# Changing a minibinder against a FadR family regulator

The target is a FadR family transcriptional regulator from Eubacteriales.

Target sequence: MKAERINVTESVLQYLTGHIQSGQWAVGSKIPSENQLTERLGVSRASVRVAIQQLIGVGVLESVHGKGTFLRDDRVETLLTGASQITPADCADIRAVLQFRRILEPEAAALAAKNATKAQIGRLHELTGRLPALRGQKSEFVRCDMAFHEELCRASGNHLLVKSLHEVFEQTVRNHEQLTQRFGEQDALFFHPMILNAVEVHNDNLARALMQAHILQNYDKV

Starting binder sequence: MTPEELIIELLEELREASRSPDPKEAYKRFARKLRRIARTISSSDPNVRRIIRRMLRYVQFLLREQ

Here is the predicted structure of the unmutated complex.
Amino acid sequence: MKAERINVTESVLQYLTGHIQSGQWAVGSKIPSENQLTERLGVSRASVRVAIQQLIGVGVLESVHGKGTFLRDDRVETLLTGASQITPADCADIRAVLQFRRILEPEAAALAAKNATKAQIGRLHELTGRLPALRGQKSEFVRCDMAFHEELCRASGNHLLVKSLHEVFEQTVRNHEQLTQRFGEQDALFFHPMILNAVEVHNDNLARALMQAHILQNYDKV
Amino acid sequence: MTPEELIIELLEELREASRSPDPKEAYKRFARKLRRIARTISSSDPNVRRIIRRMLRYVQFLLREQ
């Protein structure tokens, strides 16, 4: 089944990256063949091949025709995530994440008040309107909450804000569920409609202040 | 004071109440202030009045959590 194959491929990837990060395979050395890995792990050859191709694609491994697969670069975390990307480790400190958000999101809200299109305002209304019905549905509530914040960043019209905050939001989904359980759902239910109204009437100062207050309510609790 | 400035000041007071050594009493005082403001806001400022009423509802929720 495709779901089991994807899980097996991730297991193979974890095995390969673990051996590389521990130093069991040196840079420049040949790693075990696909057949050897299939036998060692008891998994399909297709799953092994997919994992190897992913590592080749990011520059960790190199296939040398007729000679095998070699460890090219052991900086697995950097190469898998890209040198400039925000990683899960970067987001482990919830206080740091909320500081980052309190610096950037109030300004994104202010820019959205100036730049949001009618279509973007419509999507923000949809997300704000759906949120009350999702109370008690932790995963769906958090995703709808995050979607509002991401749409607001897109409405800012600044692609750097969108890129920088997207990865933080992706990593925050897991942490956001913990924050929602700890602090409840009422923050978003109170602040989102007010932020949206300020954006809709083009009041950039109020949109900034409301978003800052929204994030500070959570920040002060951690 | 503009309506905008009033709301921004009230947001600062909300944060001060939540950080108070006695949040229960701070929220009670803030709720009374919000009720007074809601009674004095002209019907010609429906957005400001709506925000004040939402803030009052939120403060009442925070008070129940104390």

All structures and effects on binding described here are computed predictions, not laboratory measurements.

## Glu4Asn, Ile41Val and Phe61Gly

Problem: In the starting binder, the first baseline, Glu4 hydrogen-bonds to target Asn205, Phe61 rests against target Gln186, and loop residue Ile41 makes no lasting contact. What do Glu4Asn, Ile41Val and Phe61Gly do?

Solution: Predicted stability is about the same, so the baseline stays. Asn4 bonds to target Asn203 instead, and Gly61 only grazes Gln186, suggesting that neither original contact is essential.

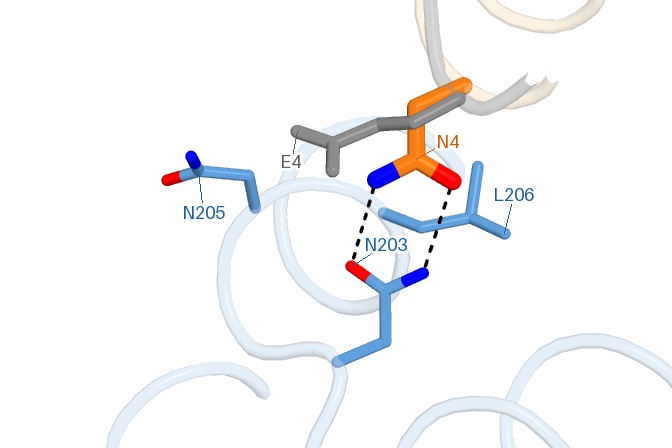
Glu4Asn near target Asn203, Asn205 and Leu206, with the old side chain gray, the new one orange and target residues blue. These views use one predicted model apiece and draw its polar contacts as dashes; the text goes by what most predictions agree on, which may be fewer bonds.

## Glu4Asp, Ser18Thr and Tyr58Trp

Problem: Binder Tyr58, on helix 3, lies against target Gln186, Asp187 and Phe190 and hydrogen-bonds to Asp187 and Gln217. On helix 1, Ser18 brushes target Gln217 and Glu4 bonds to target Asn205. How do Glu4Asp, Ser18Thr and Tyr58Trp fare?

Solution: They are predicted to destabilize the complex. Asp4 switches to target Asn203, Thr18 makes only glancing contact, and Trp58 keeps the packing but loses the Asp187 bond. The bulkier ring may fit less well, though its effect is not isolated.

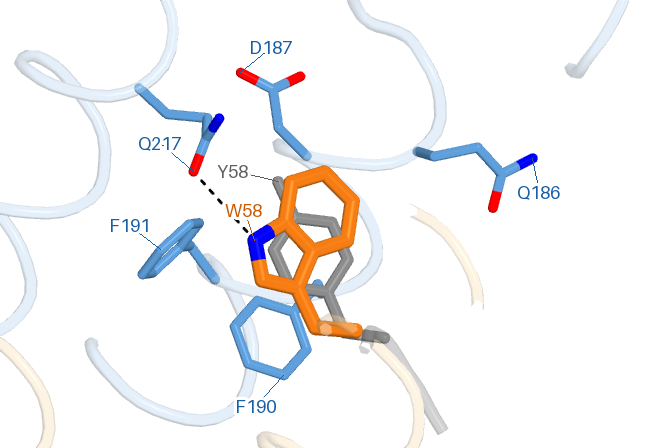
Tyr58Trp among target Asp187, Phe190 and Gln217.

## Leu11Ile, Arg19Gln and Arg50Leu

Problem: Binder Leu11 nestles against target Ala209, Leu210 and Ala213, Arg19 forms a salt bridge with target Asp220, and Arg50 skims target Asn197. What follows from Leu11Ile, Arg19Gln and Arg50Leu?

Solution: Strong destabilization is predicted. Ile11 retains only Leu210, Gln19 hardly reaches Asp220, and Leu50 has no lasting contact. Isoleucine's branch near the backbone may suit this nonpolar patch poorly, and neutral glutamine cannot form a salt bridge.

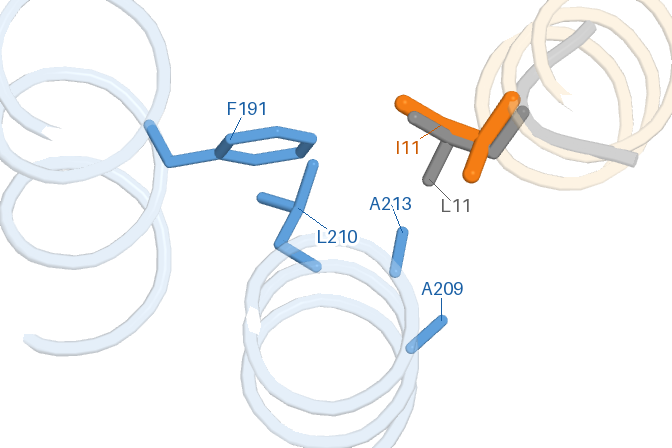
Leu11Ile beside target Ala209, Leu210 and Ala213.

## Met55Leu and Tyr58Phe

Problem: Binder Met55 and Tyr58 both touch target Phe190, and the tyrosine also bonds to target Asp187 and Gln217. What happens with Met55Leu and Tyr58Phe?

Solution: The complex is predicted to be about as stable as before, and the baseline is kept. Leu55 just grazes target Met194, while Phe58 sits against target Asp187, Phe190, Phe191 and Gln217. The ring at position 58 probably matters more than its hydroxyl.

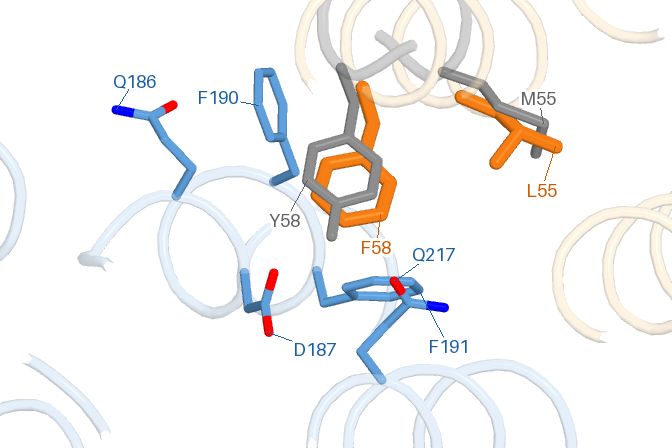
Tyr58Phe and Met55Leu with target Asp187, Phe190, Phe191 and Gln217.

## Glu4Thr and Met55Lys

Problem: Binder Glu4 bonds to target Asn205, and Met55 leans on target Phe190. How does a candidate with Glu4Thr and Met55Lys compare?

Solution: It is predicted to destabilize the complex greatly. The binder cannot be placed reliably, so its new contacts are unknown. Burying a charged lysine beside an aromatic, nonpolar surface is a plausible cause.

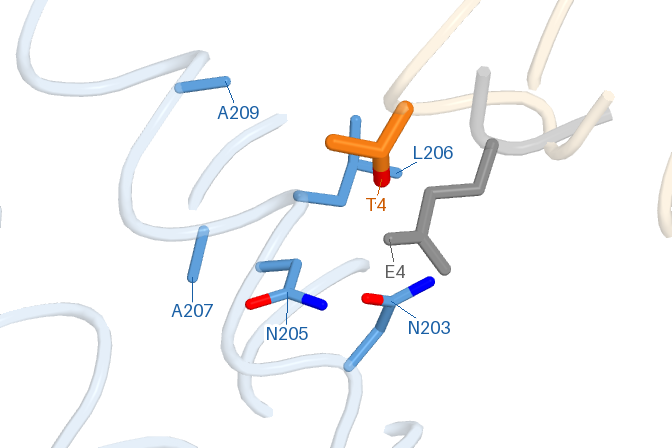
Glu4Thr, overlaid on the baseline's pose, near target Asn203, Asn205 and Leu206.

## Ser18Arg, Ile51Tyr and Tyr58Phe

Problem: Binder Ser18 scarcely reaches target Gln217, Ile51 touches target Met194, and Tyr58 bonds to target Asp187 and Gln217. What do Ser18Arg, Ile51Tyr and Tyr58Phe bring?

Solution: Together they are predicted to stabilize the complex, and all three enter the new baseline. Arg18 forms a salt bridge with target Asp187 and a hydrogen bond to Gln217, despite the target's positive Lys221 nearby. Tyr51 lies against target Met194, Asn197 and Leu206, bonding to Asn197 and the backbone of Met194 and Ala198. Phe58 keeps the ring's packing, and binder Leu14 now meets target Phe190. The longer reach at positions 18 and 51 likely helps, though neither is tested alone.

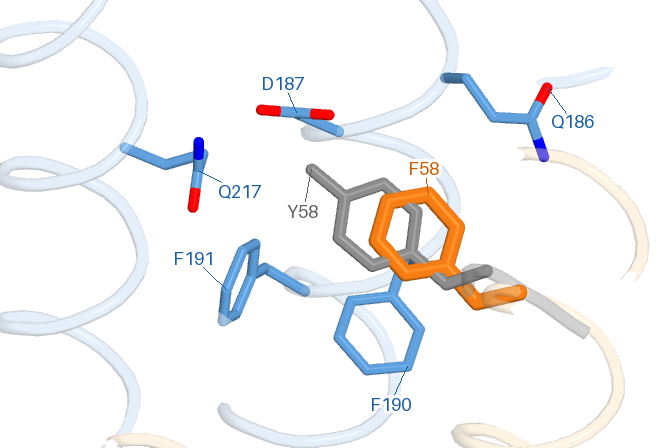
Tyr58Phe beside target Gln186, Asp187 and Phe190.

## Tyr51Leu and Arg54Leu

Problem: Binder Tyr51 hydrogen-bonds around target Asn197, while Arg54 stretches over target Phe190, Pro193 and Met194. What is the effect of Tyr51Leu and Arg54Leu?

Solution: The pair is predicted to destabilize the complex. Each leucine touches only Met194, although binder Asn47 gains a bond to Asn197. These shorter, nonpolar side chains probably cover too little surface and cannot replace tyrosine's hydrogen bonds.

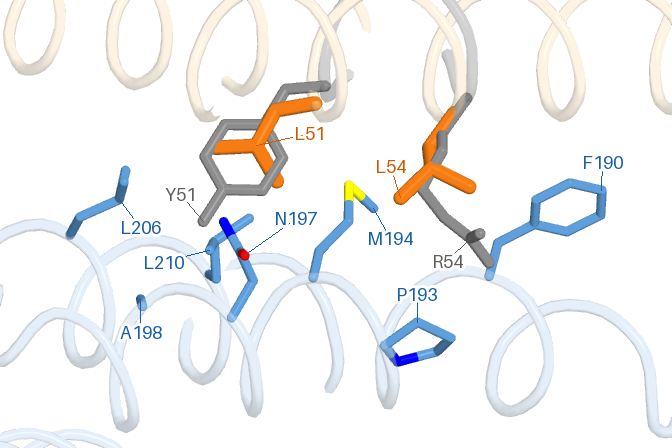
Tyr51Leu and Arg54Leu with target Phe190, Pro193, Met194 and Asn197.

## Leu11Glu and Leu14Ile

Problem: Binder Leu11 now contacts target Leu210 and Ala213, and Leu14 contacts target Phe190. Where do Leu11Glu and Leu14Ile lead?

Solution: The prediction is a much less stable complex, with no dependable binding arrangement. Glutamate likely pays a heavy price for shedding water against a nonpolar patch, though Ile14 may contribute.

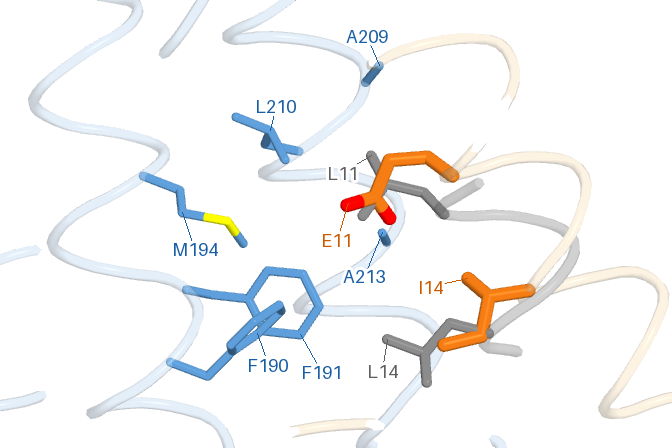
Leu11Glu and Leu14Ile with target Phe190, Leu210 and Ala213.

## Leu14Ala, Arg54His and Phe61Ser

Problem: Binder Leu14 and Arg54 both meet target Phe190, and Phe61 meets target Gln186. What comes of Leu14Ala, Arg54His and Phe61Ser?

Solution: This candidate is predicted to destabilize the complex sharply. His54 preserves the packing and bonds to the Phe190 backbone, but Ala14 and Ser61 lose contact, and binder Arg18 loses its bridge to target Asp187. Reduced nonpolar coverage and the missing bridge may both count.

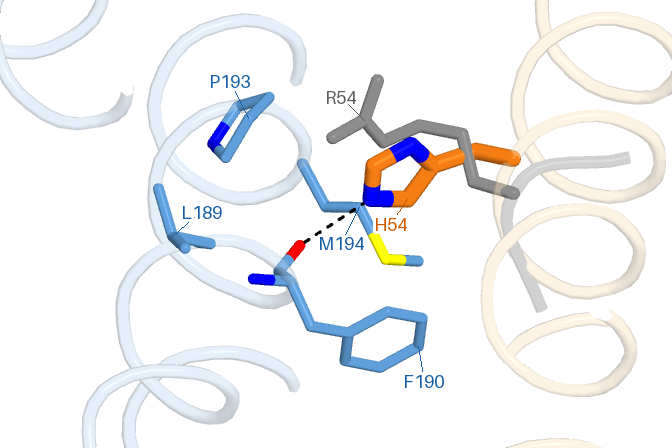
Arg54His beside target Leu189, Phe190, Pro193 and Met194.

## Glu4Leu, Arg15Glu and Arg50Lys

Problem: Binder Arg15 lies on target Leu216 and pairs with Asp220, Glu4 bonds to target Asn205, and Arg50 brushes target Asn197. How do Glu4Leu, Arg15Glu and Arg50Lys perform?

Solution: A large destabilization is predicted. Glu15 still touches Leu216 but loses the salt bridge, Leu4 makes only faint contact, and Lys50 has none that lasts. Binder Arg18 swaps target Asp187 for Asp220, and Leu11 and Leu14 lose packing. Reversing the charge near Asp220 plausibly unsettles helix 1.

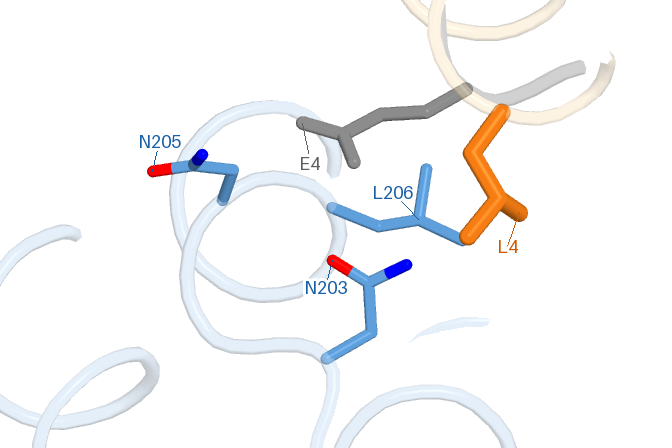
Glu4Leu near target Asn203, Asn205 and Leu206.

## Ile8Phe and Tyr51Gln

Problem: Binder Ile8 sits on target Ala209, and Tyr51 spans target Met194, Asn197 and Leu206. What do Ile8Phe and Tyr51Gln do?

Solution: They are predicted to destabilize the complex severely. Phe8 adds contact with target Asn205, but binder Glu4 loses its bond there, and Gln51 touches only Met194. Polarity alone seems no substitute for tyrosine, and the bulk at position 8 may also interfere.

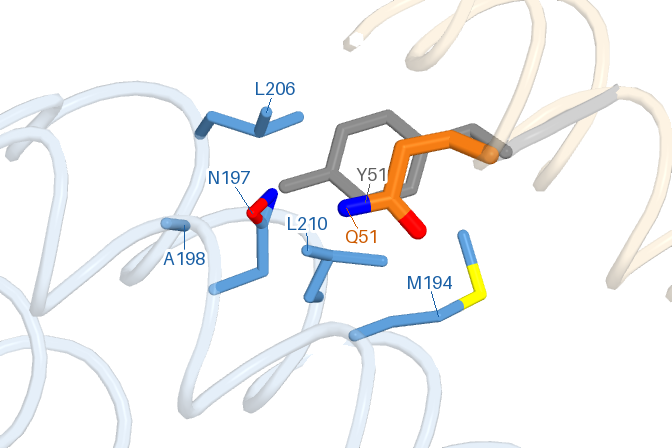
Tyr51Gln among target Met194, Asn197, Ala198 and Leu206.

## Ile8Leu, Asn47Asp and Phe61Asn

Problem: Binder Ile8 contacts target Ala209, Asn47 skims target Asn197 and Val201, and Phe61 rests on target Gln186. What happens with Ile8Leu, Asn47Asp and Phe61Asn?

Solution: Predicted stability falls steeply. Leu8 keeps Ala209, Asp47 bonds to Asn197, Asn61 grazes Gln186, and binder Glu4 loses its bond to target Asn205. These modest shifts do not explain so large a drop.

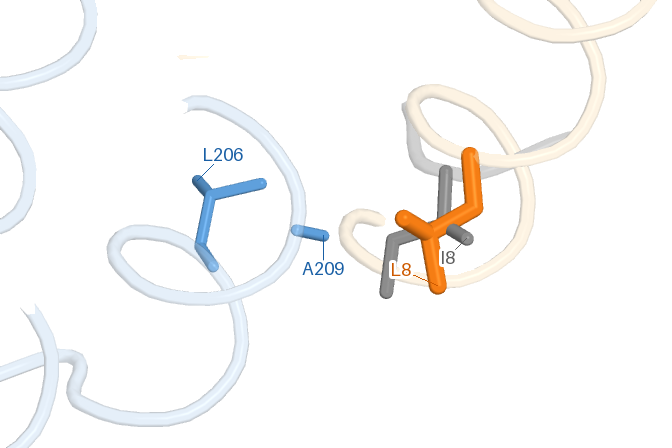
Ile8Leu beside target Leu206 and Ala209.

## Glu4Asp, Glu9Asp and Lys33Arg

Problem: Binder Glu4 bonds to target Asn205, whereas Glu9 on helix 1 and Lys33 on helix 2 have no regular target partner. How do Glu4Asp, Glu9Asp and Lys33Arg compare?

Solution: They are predicted to leave stability essentially unchanged and are not carried forward. Asp4 bonds to target Asn203, and the other two stay off the interface. Conserved charges and a replacement hydrogen bond probably account for the tolerance.

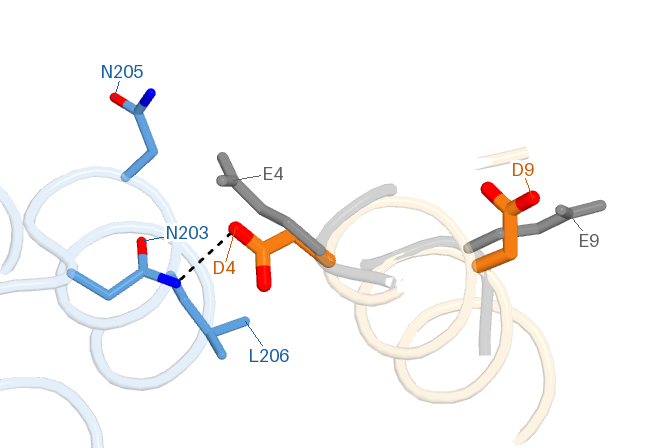
Glu4Asp and Glu9Asp with target Asn203, Asn205 and Leu206.

## Glu4Tyr, Arg15Tyr and Tyr51Asn

Problem: Binder Glu4, Arg15 and Tyr51 make polar links to target Asn205, Asp220 and Asn197, respectively. What follows from Glu4Tyr, Arg15Tyr and Tyr51Asn?

Solution: The changes are predicted to destabilize the complex greatly. Tyr4 rests on target Leu206, Tyr15 trades the salt bridge for a hydrogen bond, and Asn51 retains only target Met194. The lost charge at 15 and lost reach at 51 are both likely costs.

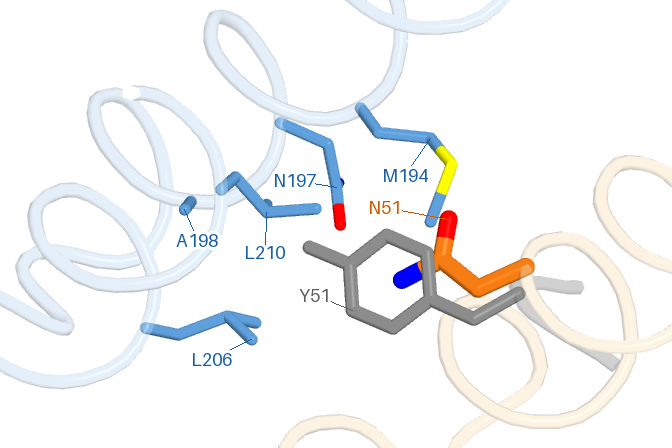
Tyr51Asn among target Met194, Asn197, Ala198 and Leu206.

## Arg19Pro and Phe58Val

Problem: Binder Arg19 touches target Asp220, and Phe58 covers target Gln186, Asp187 and Phe190. What is the result of Arg19Pro and Phe58Val?

Solution: Severe destabilization is predicted, and the binder's placement is too uncertain to assign contacts. Proline may distort helix 1, while valine is probably too small to replace the ring.

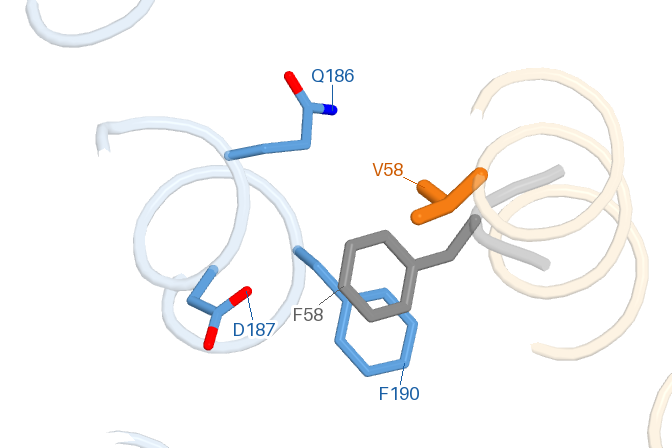
Phe58Val, overlaid on the baseline's pose, beside target Gln186, Asp187 and Phe190.

## Arg50Trp and Met55Phe

Problem: Binder Arg50 only brushes target Asn197, and Met55 contacts target Phe190 and Met194. How do Arg50Trp and Met55Phe fare?

Solution: This candidate is predicted to stabilize the complex and becomes the baseline. Trp50 spreads over target Pro193, Met194 and Asn197, while Phe55 meets Phe190. Binder Asn47 gains a bond to Asn197, and Arg54 one to the Phe190 backbone. Broader aromatic packing is a likely reason, though the two changes cannot be credited separately.

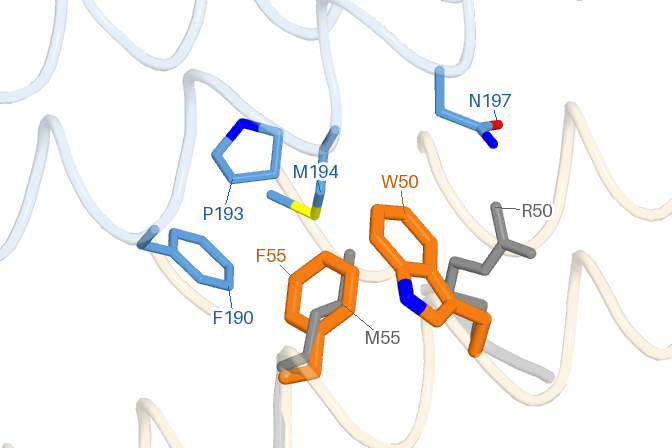
Arg50Trp and Met55Phe with target Phe190, Pro193, Met194 and Asn197.

## What does this target want from a binder?

The best design overall carries Ser18Arg, Arg50Trp, Ile51Tyr, Met55Phe and Tyr58Phe. Its interface is modelled with confidence, and its complex is predicted to be more stable than the starting one.

Final binder sequence: MTPEELIIELLEELREARRSPDPKEAYKRFARKLRRIARTISSSDPNVRWYIRRFLRFVQFLLREQ

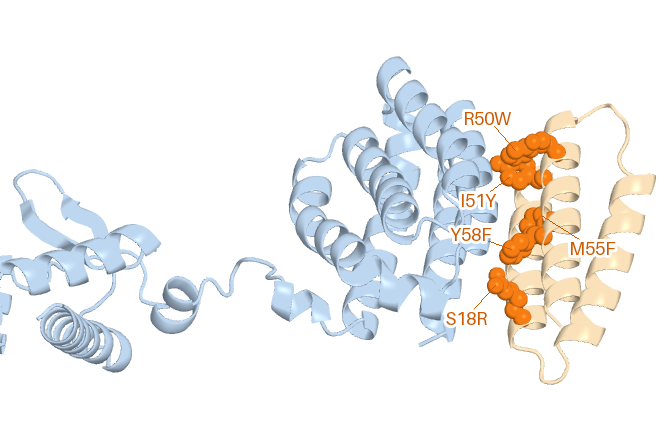
The final complex, with the target pale blue, the binder pale orange and side chains that differ from the start as orange spheres.

On binder helix 1, the predictions favor nonpolar Ile7, Ile8 and Leu11 against target Leu206, Ala209, Leu210 and Ala213, with Leu14 against target Phe190. They also favor arginines at 15, 18 and 19, facing the target's acidic Asp220 and Asp187.

On helix 3, they favor aromatic rings at 50, 51, 55 and 58, along with Arg54, over the target helix running through Gln186 to Ala198. Tyr51 supplies both packing and hydrogen bonds, while position 58 appears not to need a hydroxyl. Back on helix 1, position 4 tolerates Glu, Asp or Asn.

Because every candidate combines changes, the things to avoid are inferences: charges at binder positions 11 and 55, loss of the arginines facing Asp220, proline in helix 1, and smaller side chains at 14 and 51 or loss of the ring at 58.